Mutating a minibinder against a DinB family protein

The target is a DinB family protein from an Armatimonadota bacterium: MSVSSATLAQMVRNSAGALGKAASGLGEHFAWRPLDKGRSAHDQVLEVAGLYLVTKQLIETGELPPLDRSAHLTAMAEFDTPEKALKQLTDAADLLGIAVEVAPTERLQKVVALPFGPGMEKTIAEVVLMAYWNTVYHEGQVNYIQTLNA

The starting binder has this sequence: MDFLVDIAFDFIAQQAFFGGWSIKEAKEALVNFFKKKDKNGEANIEALENLTEEELREILQSDDVDKLKEIAYN

Every structure and outcome here is a computer prediction, with nothing measured at the bench.

What happens when the binder takes F3Y and I7K, given that F3 lies against target residues L46, E47, G50, A71, H72 and A75, and I7 against target L51? The mutant ranks worse and is dropped. Y3 shifts toward target L51 and V54, while K7 forms a salt bridge with target E47 but sits near the positive target R39. Either the displaced ring or the added charge could be responsible.

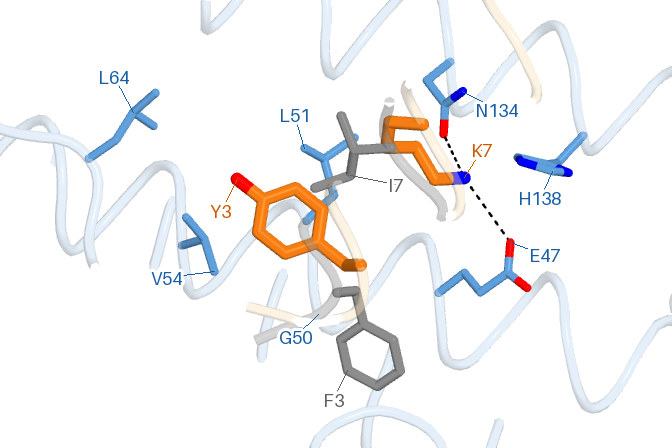
F3Y and I7K near target E47, G50, L51 and V54, with old side chains gray, new ones orange and target residues blue. In every panel, a dashed line is a polar contact in that particular model; the text goes by what most predictions agree on, which may be fewer bonds.

How about F3W at that same site, plus K37Q, where the binder's lysine hydrogen-bonds to the backbone of target L64, P65 and L67? Computed binding holds steady, and the starting design stays. W3 keeps the phenylalanine's partners and Q37 loses only the bond to target L64, so both appear to be workable substitutes.

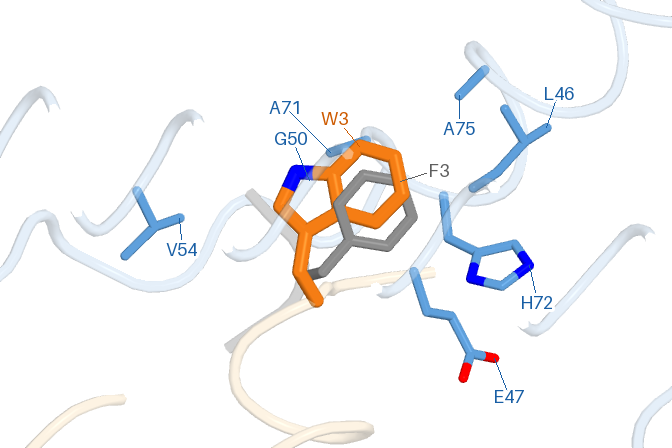
F3W with target L46, E47, G50 and H72.

What follows from F11A, A29V and D63E? Binder F11 touches target F116, M120 and M130, A29 touches target F116, and D63 forms a salt bridge with target R39. The mutant ranks far worse and is discarded. No reliable bound arrangement emerges, so contacts cannot explain the result, though losing a large hydrophobic ring is a plausible contributor.

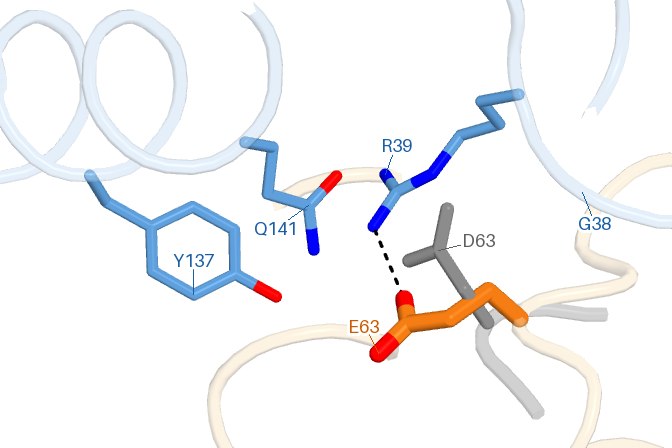
D63E with target G38, R39 and Y137.

Do F34Y and V65L matter, with binder F34 resting on target L67 and V65 on target R39? Predicted affinity is essentially unchanged, and neither is kept. Each new residue retains its partner, suggesting room for a slightly larger side chain.

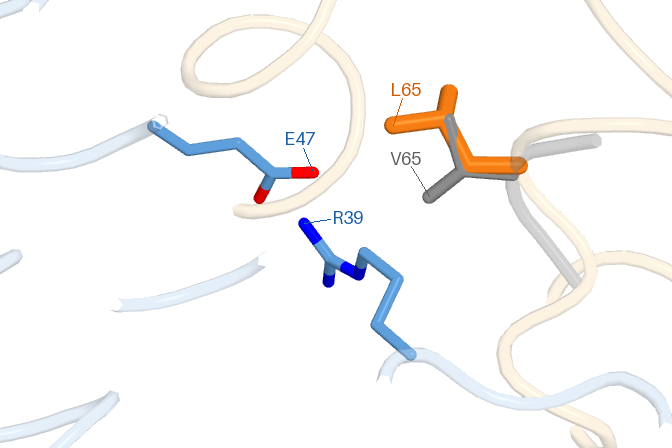
V65L with target R39 and E47.

And D6P with K37M, where D6 in the binder's first helix lies close to the negative target E47, and K37 bonds to the backbone of a target loop? Computed binding goes up, and this becomes the working design. P6 still touches target E47, without the charge repulsion. M37 keeps the backbone bond to target L67 and nestles against target L64 and P115. Charge relief and a better hydrophobic fit may both contribute.

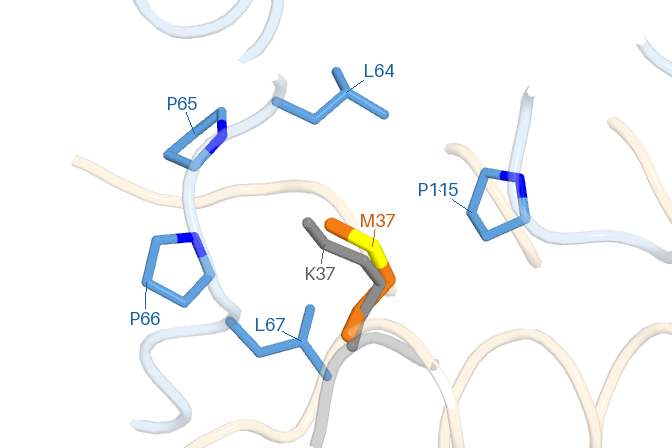
K37M with target L64, P65, L67 and P115.

What of I12L and D63L, when binder I12 leans on target F116 and D63 holds target R39 by a salt bridge and a backbone hydrogen bond? Predicted affinity decreases sharply, so the working design stands. L12 only grazes target F116, and L63 gives up target R39 for faint contact with target Y137 and Q141. Losing the charge pair is a likely cost, although it is not tested alone.

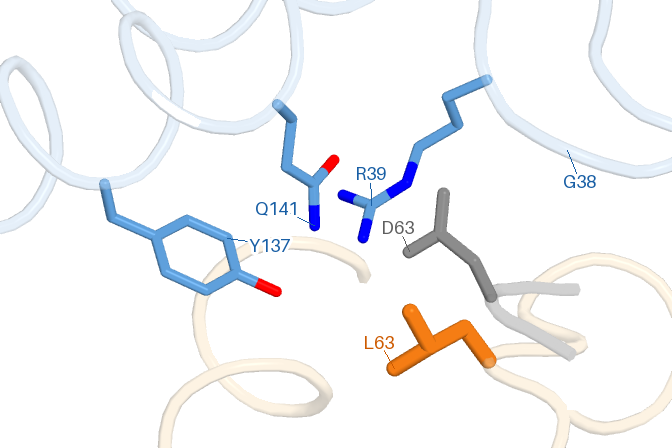
D63L with target G38, R39, Y137 and Q141.

How do F11V and D63K fare, replacing the ring on target F116, M120 and M130 and the acid paired with target R39? They are expected to hurt and are left behind. V11 reaches only target F116, K63 bonds to target Y137 instead of R39, and binder D10 loses its hydrogen bonds. Valine is probably too short, and lysine is poorly matched to an arginine.

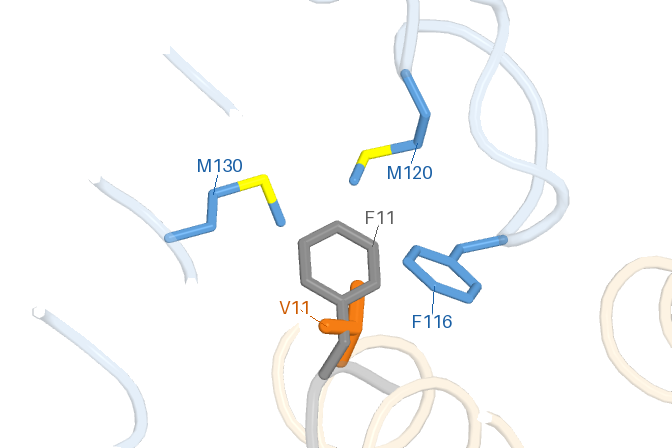
F11V with target F116, M120 and M130.

What comes of E25Q, N32E and M37K in the binder's second helix? E25 has no lasting partner, N32 touches target P115 and F116, and M37 touches target L64, L67 and P115. Computed binding goes down, and the mutations are dropped. Q25 remains uninvolved, E32 disengages, and K37 loses target L64. Charged side chains may suit this nonpolar surface poorly.

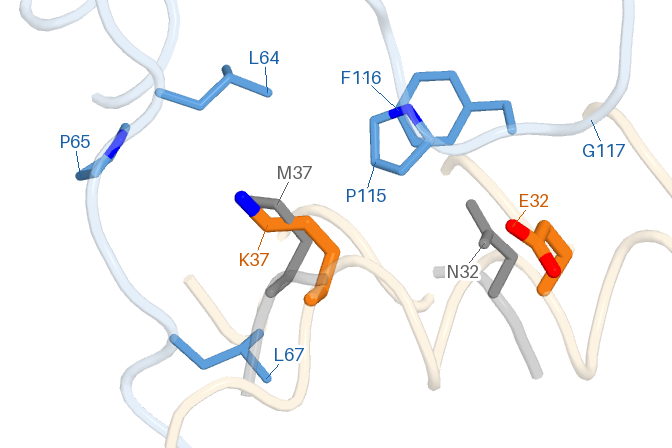
M37K and N32E with target L64, L67, P115 and F116.

Does Y73F alone make a difference, where the binder's tyrosine lies along target R69? It ranks about the same and is not adopted here. F73 keeps target R69 and adds target L67, so the hydroxyl seems dispensable.

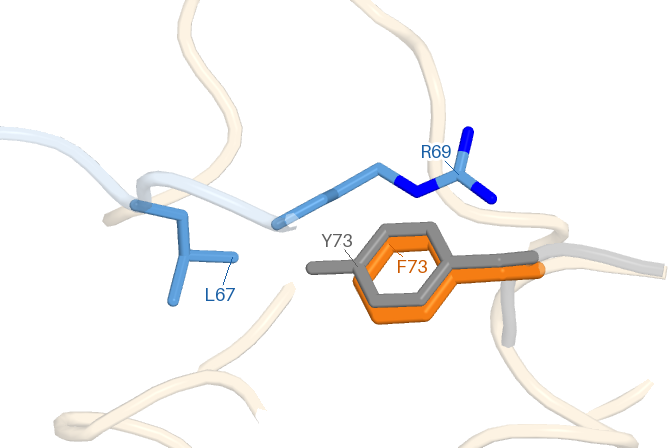
Y73F with target L67 and R69.

What does D10Y do to an aspartate that pairs with target R39, hydrogen-bonds to target N134 and H138, and touches target Y137? Computed binding goes down steeply, and D10 stays. Y10 rests against target Y137 and H138 but makes none of those polar bonds, and binder D63 loses its hydrogen bond to the backbone of target R39. This site evidently favors a compact acid over a bulky ring.

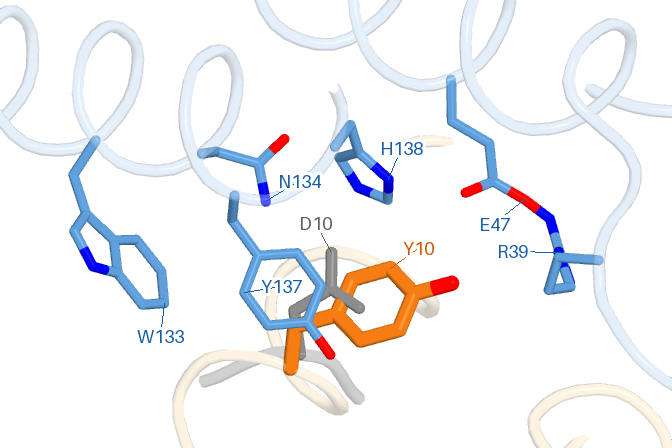
D10Y with target R39, N134, Y137 and H138.

What about D64G, at a binder loop residue that touches the target's K37? Predicted affinity hardly moves, leaving the working design as it is. Glycine makes no lasting contact, which suggests the aspartate's contact adds little.

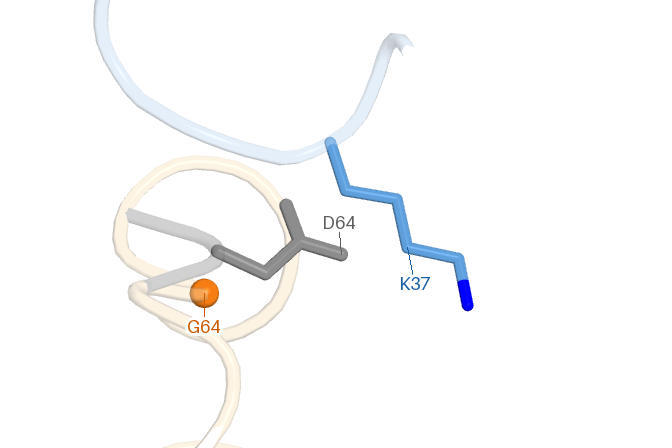
D64G with target K37.

How does the binder respond to F33L, M37Y and K39F? Its F33 touches target L67, P115 and F116, its M37 target L64, L67 and P115, and its K39 target P66. The mutant ranks worse and is set aside. Y37 and F39 keep the old partners, but L33 retains only target P115, and binder I12 slips off target F116. A looser hydrophobic cluster is the likeliest explanation.

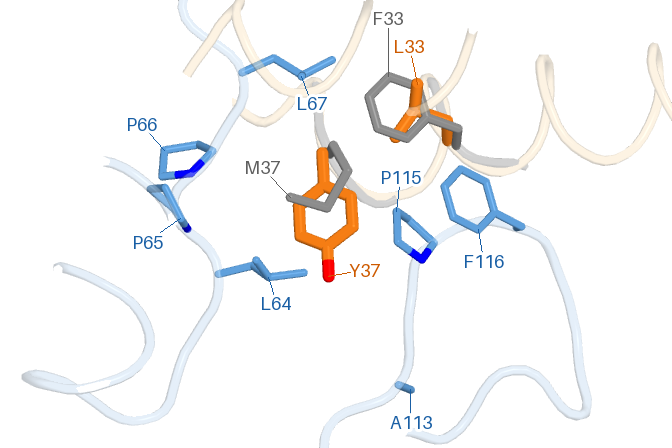
M37Y and F33L with target L64, L67, P115 and F116.

What is the effect of F3L, with the ring now against target G50, A71, H72 and A75? Computed binding stays level, and F3 is retained. L3 trades target A75 for E47 and keeps the rest, so an aromatic ring seems unnecessary here.

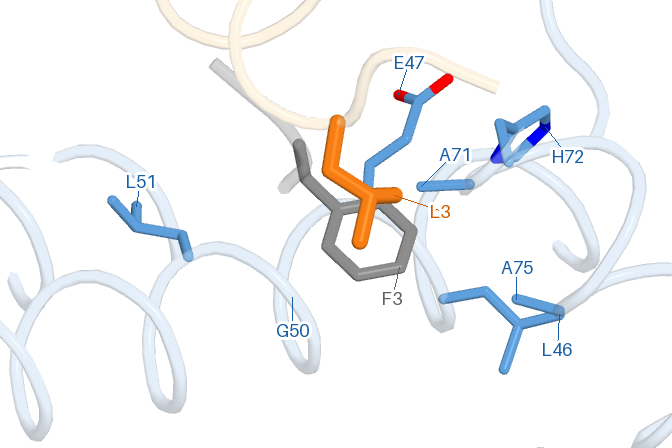
F3L with target E47, G50, A71 and H72.

Where do D2E, F33M and K36R lead, given that D2 adjoins target D68, F33 spans target L67, P115 and F116, and K36 touches target P115? Predicted affinity decreases, and none is carried forward. E2 and R36 keep their partners, while M33, like the earlier leucine, loses target L67. The ring may be needed to span both target loops, though three mutations blur the cause.

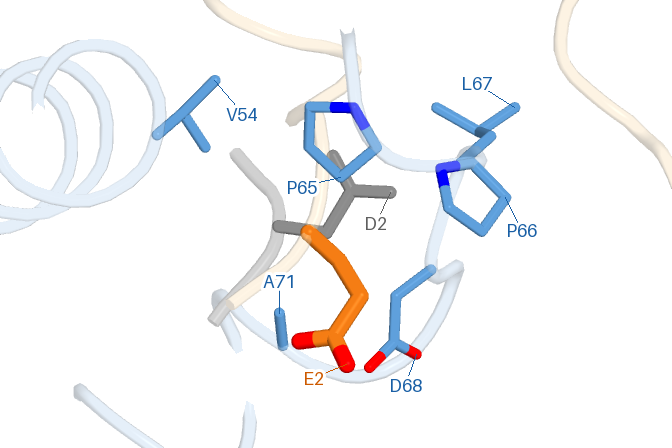
D2E with target P66, L67 and D68.

And D2N alone, at that aspartate beside target D68? It is expected to help and joins the working design. N2 touches target P65 and hydrogen-bonds to the backbone of target P66. The amide can donate a hydrogen bond where an acid cannot, and it probably also avoids repulsion from target D68.

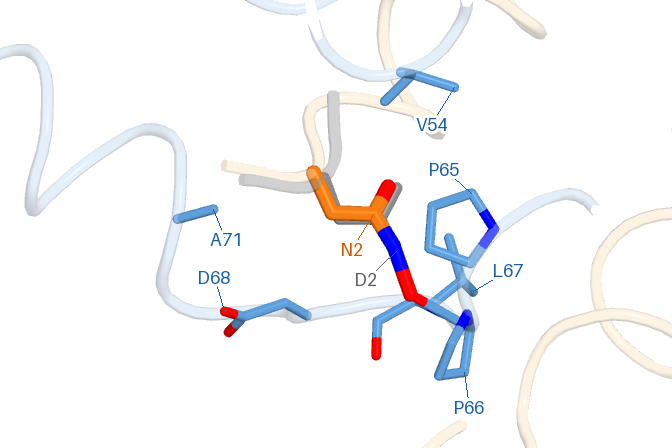
D2N with target P65, P66 and D68.

What happens with S62Y, K69E and Y73F? Binder S62 touches target K37, binder K69 hydrogen-bonds to target H72, and Y73 lies along target R69. The mutant ranks better and becomes the working design. Y62 adds target L35, F73 adds target L67, and E69 keeps its hydrogen bond while forming a salt bridge with target R69. Since Y73F alone was neutral, the gain plausibly comes from the charge pair, the larger residue at 62, or both.

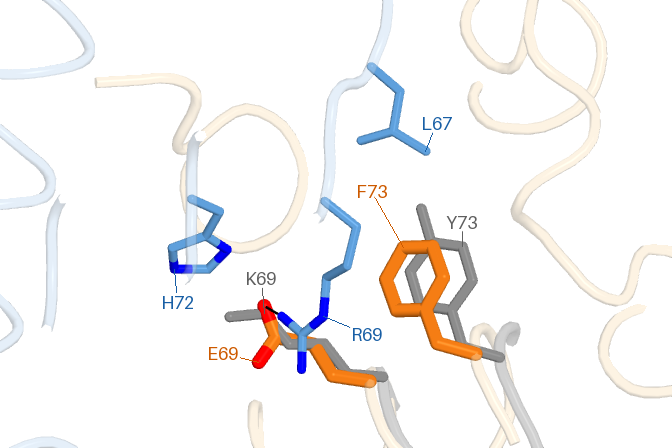
Y73F and K69E with target L67, R69 and H72.

How do N2L, Q14Y and N40R turn out, when N2 bonds to the backbone of target P66 and D68, Q14 rests on target W133, and N40 brushes target L67? Computed binding goes down, so they are not kept. Y14 stays on target W133, R40 finds no lasting partner, and L2 loses the hydrogen bonds. That loss may be the cost, as a leucine side chain cannot form them.

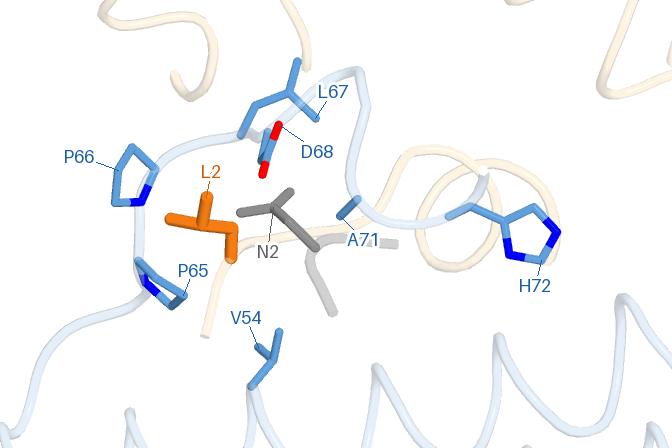
N2L with target P66, L67 and D68.

The best design carries D2N, D6P, K37M, S62Y, K69E and Y73F. It ranks far better than the start, and its interface is predicted with confidence.

Its sequence is: MNFLVPIAFDFIAQQAFFGGWSIKEAKEALVNFFKKMDKNGEANIEALENLTEEELREILQYDDVDKLEEIAFN

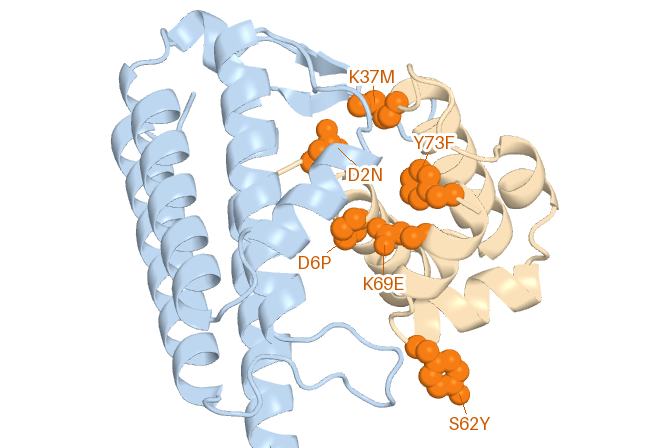
The final complex, with the target pale blue, the binder pale orange and side chains that differ from the start as orange spheres.

So what does this target want from a binder? The predictions favor aspartate at binder position 10, facing target R39, N134 and H138, which has the clearest support from a single mutation. They also favor aspartate at 63, where every replacement, even glutamate, came in a mutant that ranked lower. Phenylalanines at 11 and 33, with I12 and M37, suit the hydrophobic surface formed by target L64, L67, P115, F116, M120 and M130. Position 3 accepts phenylalanine, tryptophan or leucine.

Around the edges, the predictions favor a neutral hydrogen-bond donor at 2 and, on evidence from combined mutations, proline at 6, tyrosine at 62 and glutamate at 69 opposite target R69. They argue against shrinking the rings at 11 and 33, adding charge at 7 or 32, keeping acids at 2 and 6 beside target D68 and E47, and giving up either aspartate that pairs with target R39.